Interviewer: We start with a 71-residue minibinder against ribosome-recycling factor from the Terrabacteria group.

Target: MNNTAGRKFFSRPFFLLWTLLVGLQSAPVTFAAEPAAKPVTTAADAQASIATVDDLFDEAERRMQKAVETLKQDVASLRVDQASAALVDRITVDYYGTPTPLNQVATISVPEARLLVIQPWDRKLLSDIEKAIRNSALGINPNNDGQVIRLAIPPFTEERRRELVKTLHKKLDEHKVVVRNVRRNVQDNLQDRVKKKEVSEDELKRSTERLQKLTDRYIEEMNKIGQAKEKEIL

Starting binder: SNALEKALKDTVEYLKEQNDALMGKDDPEAKEKRELMRQFILLLFSILQNGSITQEQIQQVKNYMIEIENQ

Folding the sequences together gives this model.
């Protein structure tokens, strides 16, 4: 009688894991099985979309909204003096011969505002992780207690906080310029339409007021984003 | 769920033992098997870290086990 040694089946750890996983896959999956032909929308209608004043304003609003979204992304990248897992995202360690991101071999936690704790899944990596952090541009001396690595994040100096605020104001001004350039492009287009008699002088006046309100709204949104981040930095 | 967590951890330890035994060998088959086992260990760490396993991960784990056993 042939035994069920690992030659016909998995090794014992693989067999146990396989058996447990098969139990998890019991539910049938039903797709909506015949996707009908999807409607195909062409871009030809998009090119005609700047024919009216309303179309011009819709495009302007899209550009202004994009500038706000880009500002939000730039502002989020400004660092603060609190611990986060992002501080060690770029650190790698050699794991079985290959540089491996730290977050793939360790649990990274933030138990306190300025304390980062790194717990490797494989304890043999502790000294390698310590060395990688010490050699990194992070500038923080790791504490290795044989079970975890602790990083105490120093508070930012007042000078560093002022530098961050200066950078914030520069980014804010750059994005406001984008919004104001959109406003100028729309104003120039409206004036050209008046010369071509496509838009009356009364329509120009109303559209100019509409354009100013639109611009002010997006500039105010940018100001709110900048004020909130400045308060967080200071 | 305790049984699954233990099975995942035991599988990691088994893979580490097998990978350690191959660390001194330079032939292409040994290098390929070490990399395959390393990738599988990293997947298991991700599952353990999340505390849950998705249907996609179940299929990935099954595929790794088959591929490693075939070598």
């Amino acid at each position: 009688m042939n035994n069920t040694a690992g030659r016909k089946f998995f090794s014992r750890p693989f067999f146990l894991l396989w058996t447990l996983l098969v139990g998890l896959q019991s539910a049938p999956v039903t797709f909506a099985a015949e996707p009908a032909a999807k409607p195909v929308t062409t871009a030809a209608d998009a090119q005609a979309s700047i024919a009216t004043v309303d179309d011009l304003f819709d495009e302007a609003e899209r550009r202004m909204q994009k500038a706000v979204e880009t500002l939000k992304q730039d502002v989020a990248s400004l660092r603060v003096d609190q611990a986060s897992a992002a501080l060690v995202d770029r650190i790698t360690v050699d794991y079985y011969g290959t540089p491996t991101p730290l977050n793939q071999v360790a649990t990274i936690s933030v138990p306190e505002a300025r304390l980062l704790v790194i717990q490797p899944w494989d304890r043999k990596l502790l000294s390698d992780i310590e060395k990688a952090i010490r050699n990194s541009a992070l500038g923080i001396n790791p504490n290795n207690d044989g079970q975890v690595i602790r990083l105490a994040i120093p508070p930012f100096t007042e000078e560093r906080r002022r530098e961050l605020v200066k950078t914030l104001h520069k980014k804010l001004d750059e994005h406001k310029v984008v919004v104001r350039n959109v406003r100028r492009n729309v104003q120039d287009n409206l004036q050209d339409r008046v010369k071509k008699k496509e838009v009356s002088e009364d329509e120009l006046k109303r559209s100019t007021e509409r354009l100013q309100k639109l611009t002010d709204r997006y500039i105010e949104e940018m100001n709110k984003i900048g004020q909130a981040k400045e308060k967080e930095i200071l | 769920s305790n049984a699954l967590e233990k099975a995942l951890k035991d599988t990691v330890e088994y893979l580490k033992e097998q990978n350690d035994a191959l660390m001194g060998k330079d032939d292409p088959e040994a290098k390929e098997k070490r990399e395959l086992m390393r990738q599988f260990i990293l997947l298991l760490f991700s599952i353990l870290q999340n505390g849950s396993i998705t249907q996609e991960q179940i299929q990935q784990v099954k595929n790794y086990m088959i591929e490693i056993e075939n070598q």

How does it sit?

Designer: Every structure and binding outcome here is computed from modelled interfaces rather than measured. The binder's three helices cover two patches. Helices 1 and 3 lie against a greasy target helix bearing Phe14, Leu17, Trp18 and Leu21. Helix 2 and the end of helix 1 meet the target's aromatic Tyr95, Tyr96 and Trp121, with its charged Asp122 and Lys124 alongside.

Interviewer: The first trial pairs p.Ile58Leu with p.Lys62Leu in helix 3. Ile58 touches target Leu21 and Leu24, while Lys62 rests on target Trp18 and hydrogen-bonds to Gln25. True or false: this variant would outperform the starting design in binding.

Designer: False, the two are predicted to tie. Leu58 adds target Gln25 to its contacts, and Leu62 touches Trp18 and Leu21 but cannot make the hydrogen bond. Binder Gln55 and Ile66 also lose contacts, so gains and losses may cancel. The start remains the running best.

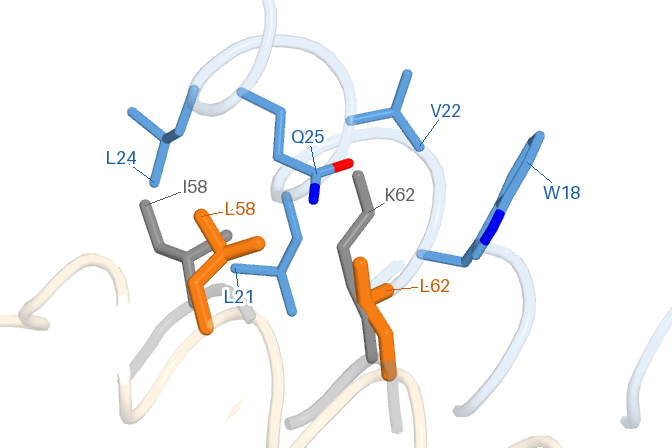
The swaps p.Ile58Leu and p.Lys62Leu near target Trp18, Leu21 and Gln25, with old side chains gray, new ones orange and target residues blue. Each close-up shows one of several predicted models, with close polar atoms joined by dashes; the text follows the consensus of the predictions, so the two can differ.

Interviewer: In helix 2, p.Ile41Leu changes a residue lying against target Tyr95. Relative to the running best, is this a tighter or a looser binder?

Designer: Tighter, by prediction, and it becomes the running best. Leu41 reaches both target Tyr95 and Tyr96. Moving the branch farther from the backbone probably fits the two rings better, even though binder Lys16 loses its salt bridge to Asp122 and binder Gln49 eases off Trp121.

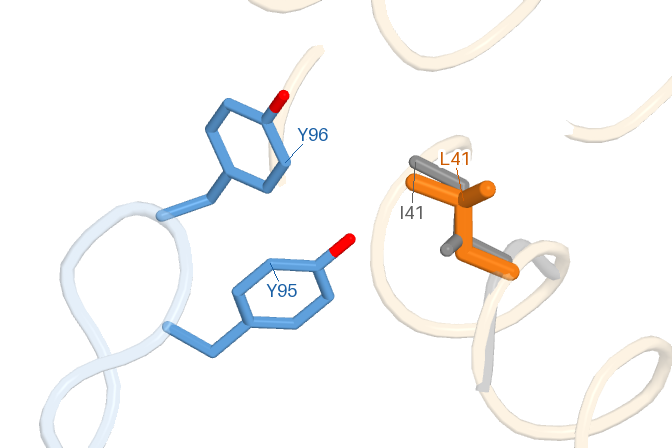
The swap p.Ile41Leu beside target Tyr95 and Tyr96.

Interviewer: Binder Lys62 now touches just target Trp18. What happens to binding if we go with p.Lys62Gln?

Designer: Nothing really; predicted binding is roughly unchanged. Gln62 keeps that contact and hydrogen-bonds to target Gln25, perhaps merely replacing bonds to water. The running best keeps lysine.

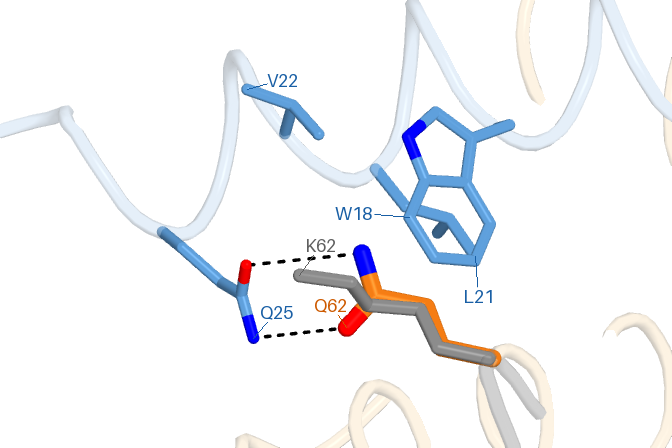
The swap p.Lys62Gln near target Trp18 and Gln25.

Interviewer: Ser1, at the binder's tip, has no lasting contact with the target. What's the binding outcome of p.Ser1Glu?

Designer: A predicted reduction, so serine stays. Glu1 finds no partner either. Binder Asp20 stops resting against target Tyr96, but the contacts don't really explain this result.

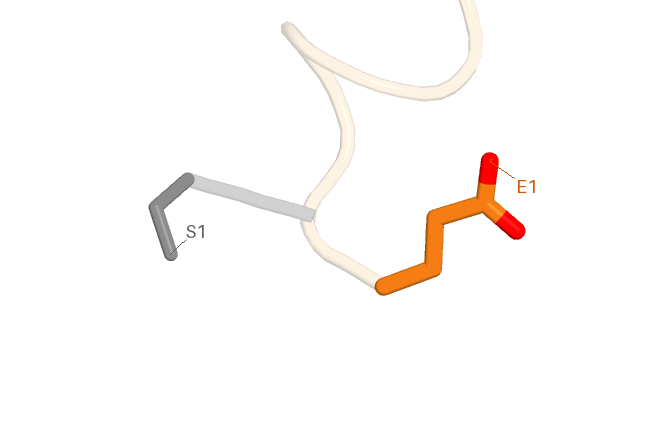
The swap p.Ser1Glu, with the old binder laid onto the new pose and no target residue close enough to draw.

Interviewer: Asn19 in helix 1 leans on target Tyr96. True or false: p.Asn19Gln would outperform the running best.

Designer: False, it is expected to underperform. Gln19 still touches Tyr96, but binder Lys16 and Asp20 each lose a contact with that residue. The longer amide may nudge its neighbours out of place, a cost that new hydrogen bonds from binder Gln49 apparently don't repay.

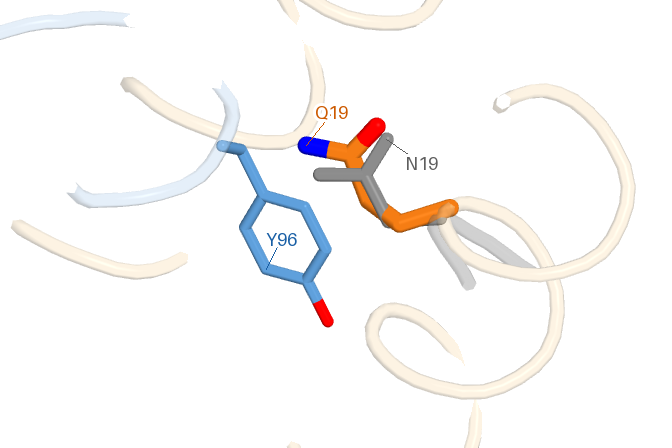
The swap p.Asn19Gln beside target Tyr96.

Interviewer: The next trial combines p.Asp20Ser and p.Asn50Asp. Binder Asp20 touches and hydrogen-bonds to target Tyr96 and forms a salt bridge with Lys124; Asn50 in helix 2 has no regular partner. Tighter or looser?

Designer: Far looser in the prediction, with no reliable placement of the binder. Serine lacks the charge for that salt bridge, a plausible cause, though the two swaps aren't separated.

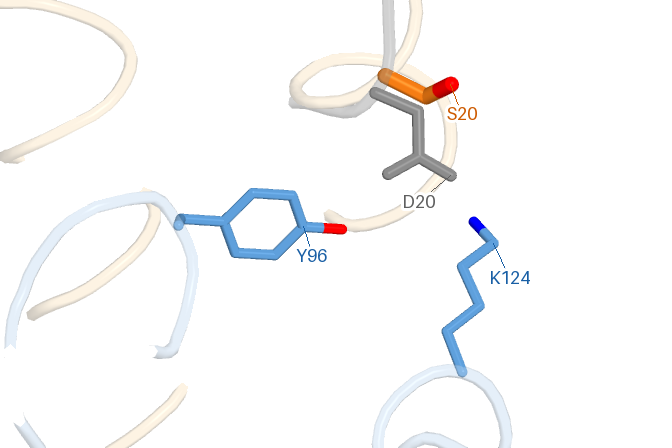
The swap p.Asp20Ser near target Tyr96 and Lys124, with the variant laid onto the earlier design's pose.

Interviewer: Gly51 sits in a binder loop without steady target contact, and Lys62 lies on target Trp18. What happens if we go with p.Gly51Trp plus p.Lys62Gln?

Designer: Predicted binding improves, and both swaps join the running best. Gln62 again hydrogen-bonds to target Gln25. Since that swap alone tied, the gain seems to need Trp51, by itself or in combination. Yet Trp51 makes no consistent target contact, so the mechanism is unclear.

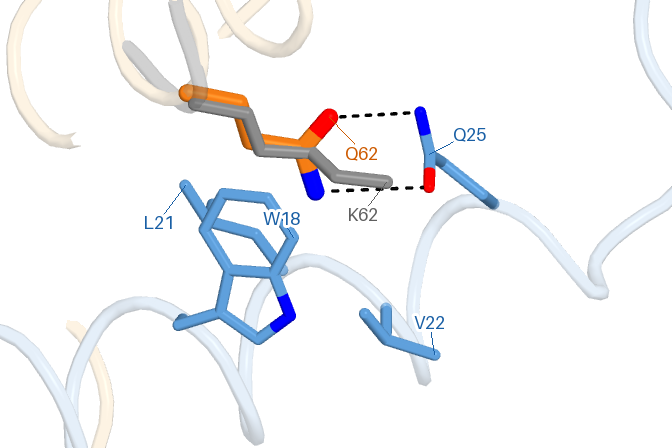
The swap p.Lys62Gln among target Trp18, Leu21, Val22 and Gln25.

Interviewer: Glu69, near the end of helix 3, touches target Phe10 and Phe14. What's the binding outcome of p.Glu69Trp?

Designer: A large computed reduction. Trp69 contacts target Phe10, Ser11, Arg12 and Phe15, but the binder shifts, and its Ala7, Leu8 and Thr11 all leave target Leu17. The bulky ring seems to win local contacts at the expense of helix 1's seating.

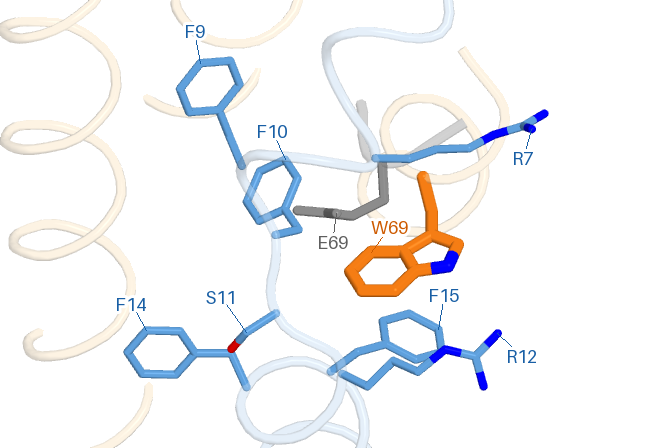
The swap p.Glu69Trp near target Phe10, Ser11, Arg12, Phe14 and Phe15.

Interviewer: Met65 in helix 3 nestles among target Phe10, Phe14, Leu17 and Trp18. True or false: p.Met65Glu would outperform the running best.

Designer: False, it is predicted to underperform badly, and no dependable pose emerges. Methionine is flexible and oily, whereas glutamate would probably have to shed water and bury its charge among nonpolar side chains.

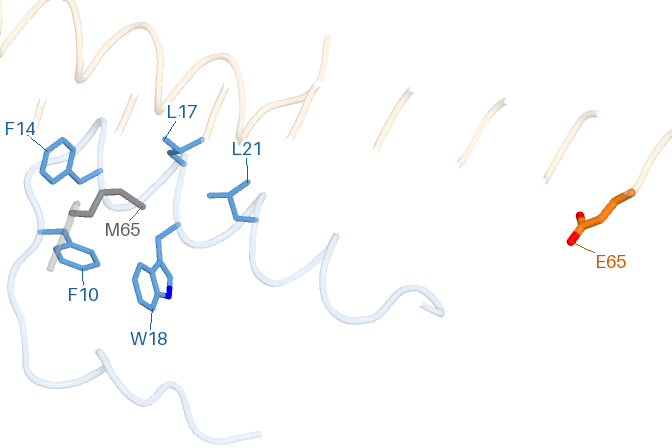
The swap p.Met65Glu among target Phe10, Phe14, Leu17 and Trp18, with the variant laid onto the earlier design's pose.

Interviewer: Now take p.Asn19Ser with p.Asp20Asn. Both original residues contact target Tyr96, and Asp20 pairs with target Lys124. Is this variant tighter or looser than the running best?

Designer: Much looser, as modelled, with a pose too uncertain to read. Asparagine keeps aspartate's size but drops its charge, again suggesting that the salt bridge matters. Shortening residue 19 could contribute too.

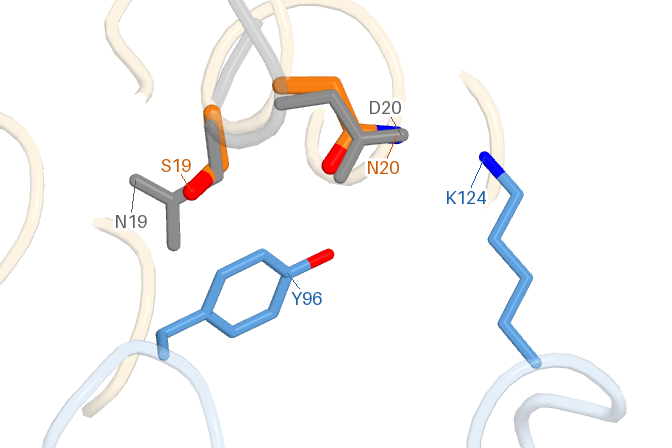
The swaps p.Asn19Ser and p.Asp20Asn near target Tyr96 and Lys124.

Interviewer: Early in helix 1, Leu4 grazes target Leu17, Leu20, Leu21 and Leu24, while Ala7 sits against Leu16 and Leu17. What happens with p.Leu4Lys and p.Ala7Lys together?

Designer: Predicted binding gets weaker. Lys4 skims target Leu20 and Lys7 touches Leu17, but the binder moves: its Tyr14 leaves target Ser11 and Pro13, and its Leu15 leaves Phe14. Other contacts form, yet this leucine-rich surface probably suits the pair of charges poorly.

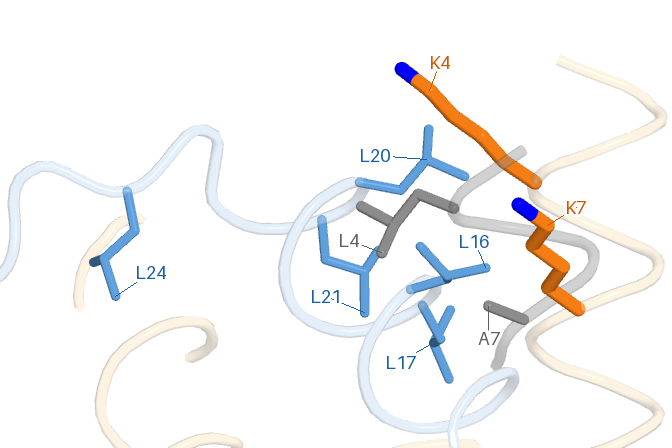
The swaps p.Leu4Lys and p.Ala7Lys facing target Leu16, Leu17, Leu20, Leu21 and Leu24.

Interviewer: Asn70, at the end of helix 3, has no persistent target contact. What's the binding outcome of p.Asn70Ser?

Designer: No meaningful shift is predicted. Ser70 is equally unengaged, as fits a mild polar swap outside the interface. It isn't carried forward.

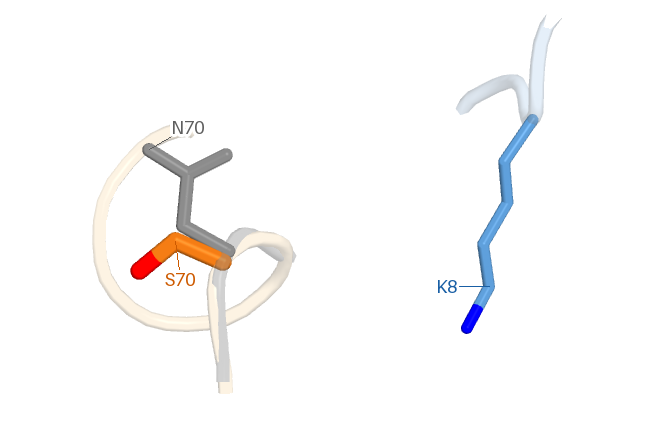
The swap p.Asn70Ser with target Lys8.

Interviewer: Arg38 in helix 2 lies along target Tyr95, Tyr96 and Thr98 and hydrogen-bonds to Thr100. True or false: p.Arg38Tyr would outperform the running best.

Designer: False, its computed binding is far weaker. Tyr38 keeps those partners except Tyr96. Meanwhile, binder Leu42 loses target Tyr95 and Gln104, and binder Glu35 loses its hydrogen bond to Thr98. A rigid ring probably cannot follow this surface as arginine's flexible chain does.

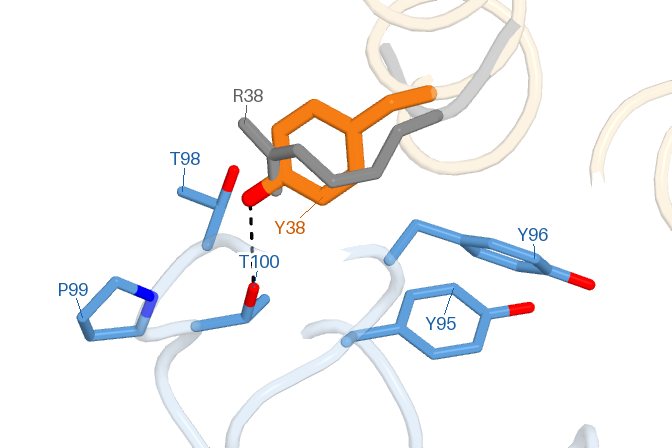
The swap p.Arg38Tyr beside target Tyr95, Tyr96, Thr98 and Thr100.

Interviewer: Farther along helix 2, Phe45 contacts target Tyr95 and Trp121, and Gln49 only brushes Asn103, Ala106, Thr107 and Trp121. Does p.Phe45Ile with p.Gln49Arg give a tighter or a looser binder?

Designer: Looser, by prediction. Arg49 hydrogen-bonds to the target backbone at Asn103 and Gln104, but Ile45 reaches only Trp121. Losing the span between two aromatic rings may be the cost, though this trial alone can't assign it.

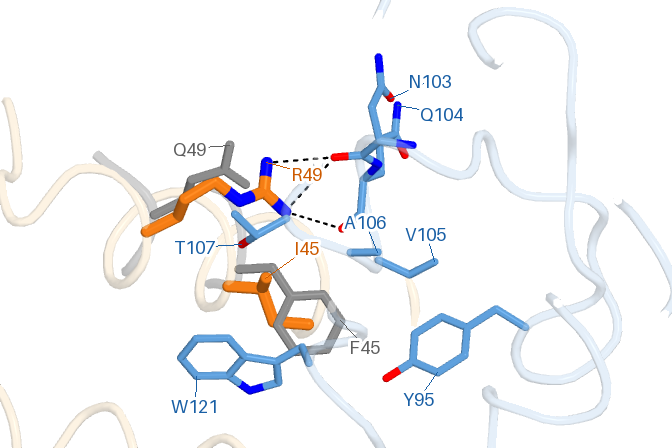
The swaps p.Phe45Ile and p.Gln49Arg near target Tyr95, Asn103, Gln104 and Trp121.

Interviewer: What happens if we go with p.Phe45Val alone, changing that same contact with target Tyr95 and Trp121?

Designer: Modelled binding gets much weaker. Val45 also keeps only Trp121, and binder Lys16 and Asp20 each lose a contact. This isolates position 45 and suggests that smaller branched side chains lack the reach of phenylalanine's ring.

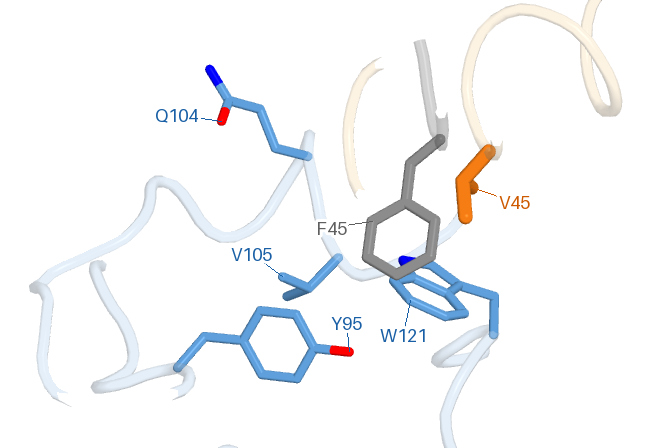
The swap p.Phe45Val near target Tyr95, Val105 and Trp121.

Interviewer: Met37 in helix 2 has no stable contact with the target. What's the binding outcome of p.Met37Arg?

Designer: A predicted improvement, making it the running best. Arg37 has no steady target partner either, but binder Arg34 now leans on target Tyr96, while Asp20 stops pressing on that ring and keeps its hydrogen bond. The benefit may be indirect; the contacts don't settle it.

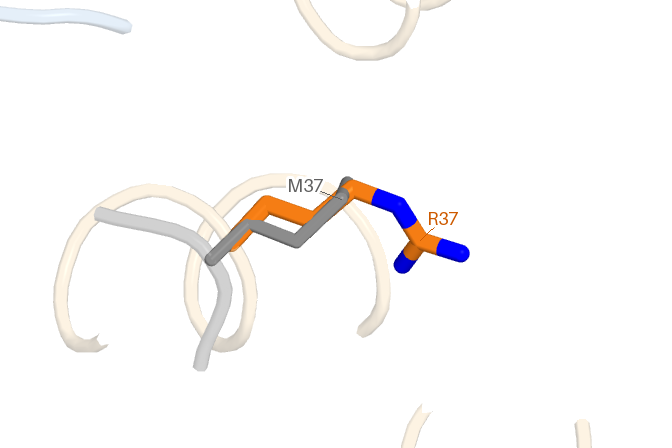
The swap p.Met37Arg, with no target residue close enough to draw.

Interviewer: Which design ranks best overall?

Designer: The one carrying p.Met37Arg, p.Ile41Leu, p.Gly51Trp and p.Lys62Gln. It is predicted to bind far better than the start, with a confidently modelled interface.

Final binder: SNALEKALKDTVEYLKEQNDALMGKDDPEAKEKRELRRQFLLLLFSILQNWSITQEQIQQVQNYMIEIENQ

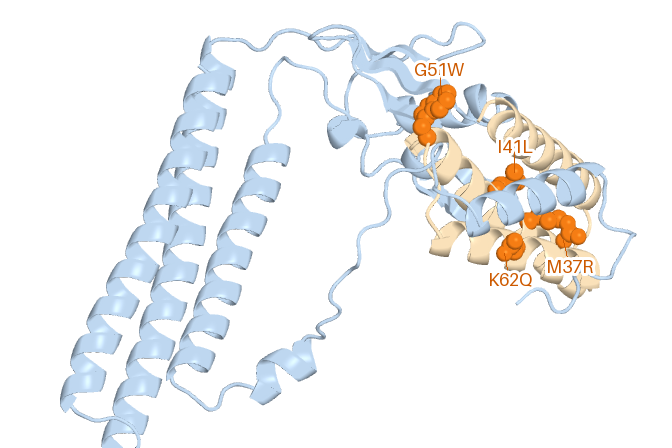
The whole final complex, with the target pale blue, the binder pale orange and side chains that differ from the start as orange spheres.

Interviewer: So what does this target want from a binder?

Designer: Against the target's greasy helix, the predictions favor nonpolar binder residues, most clearly Met65, with Leu4 and Ala7 supported as a pair. At the aromatic patch, they favor leucine at binder position 41 to reach both tyrosines, phenylalanine at 45 to span Tyr95 and Trp121, and flexible arginine at 38. They also prefer asparagine to glutamine at 19 and, judging from paired swaps, a negative charge at 20 facing target Lys124.

Binder Arg37 is favored too, as is Trp51 together with Gln62, although neither 37 nor 51 steadily touches the target. The predictions argue against putting charge into the oily contacts, shrinking position 45, or placing a bulky ring at 38 or 69, where holding local contacts can come with losses elsewhere in the interface.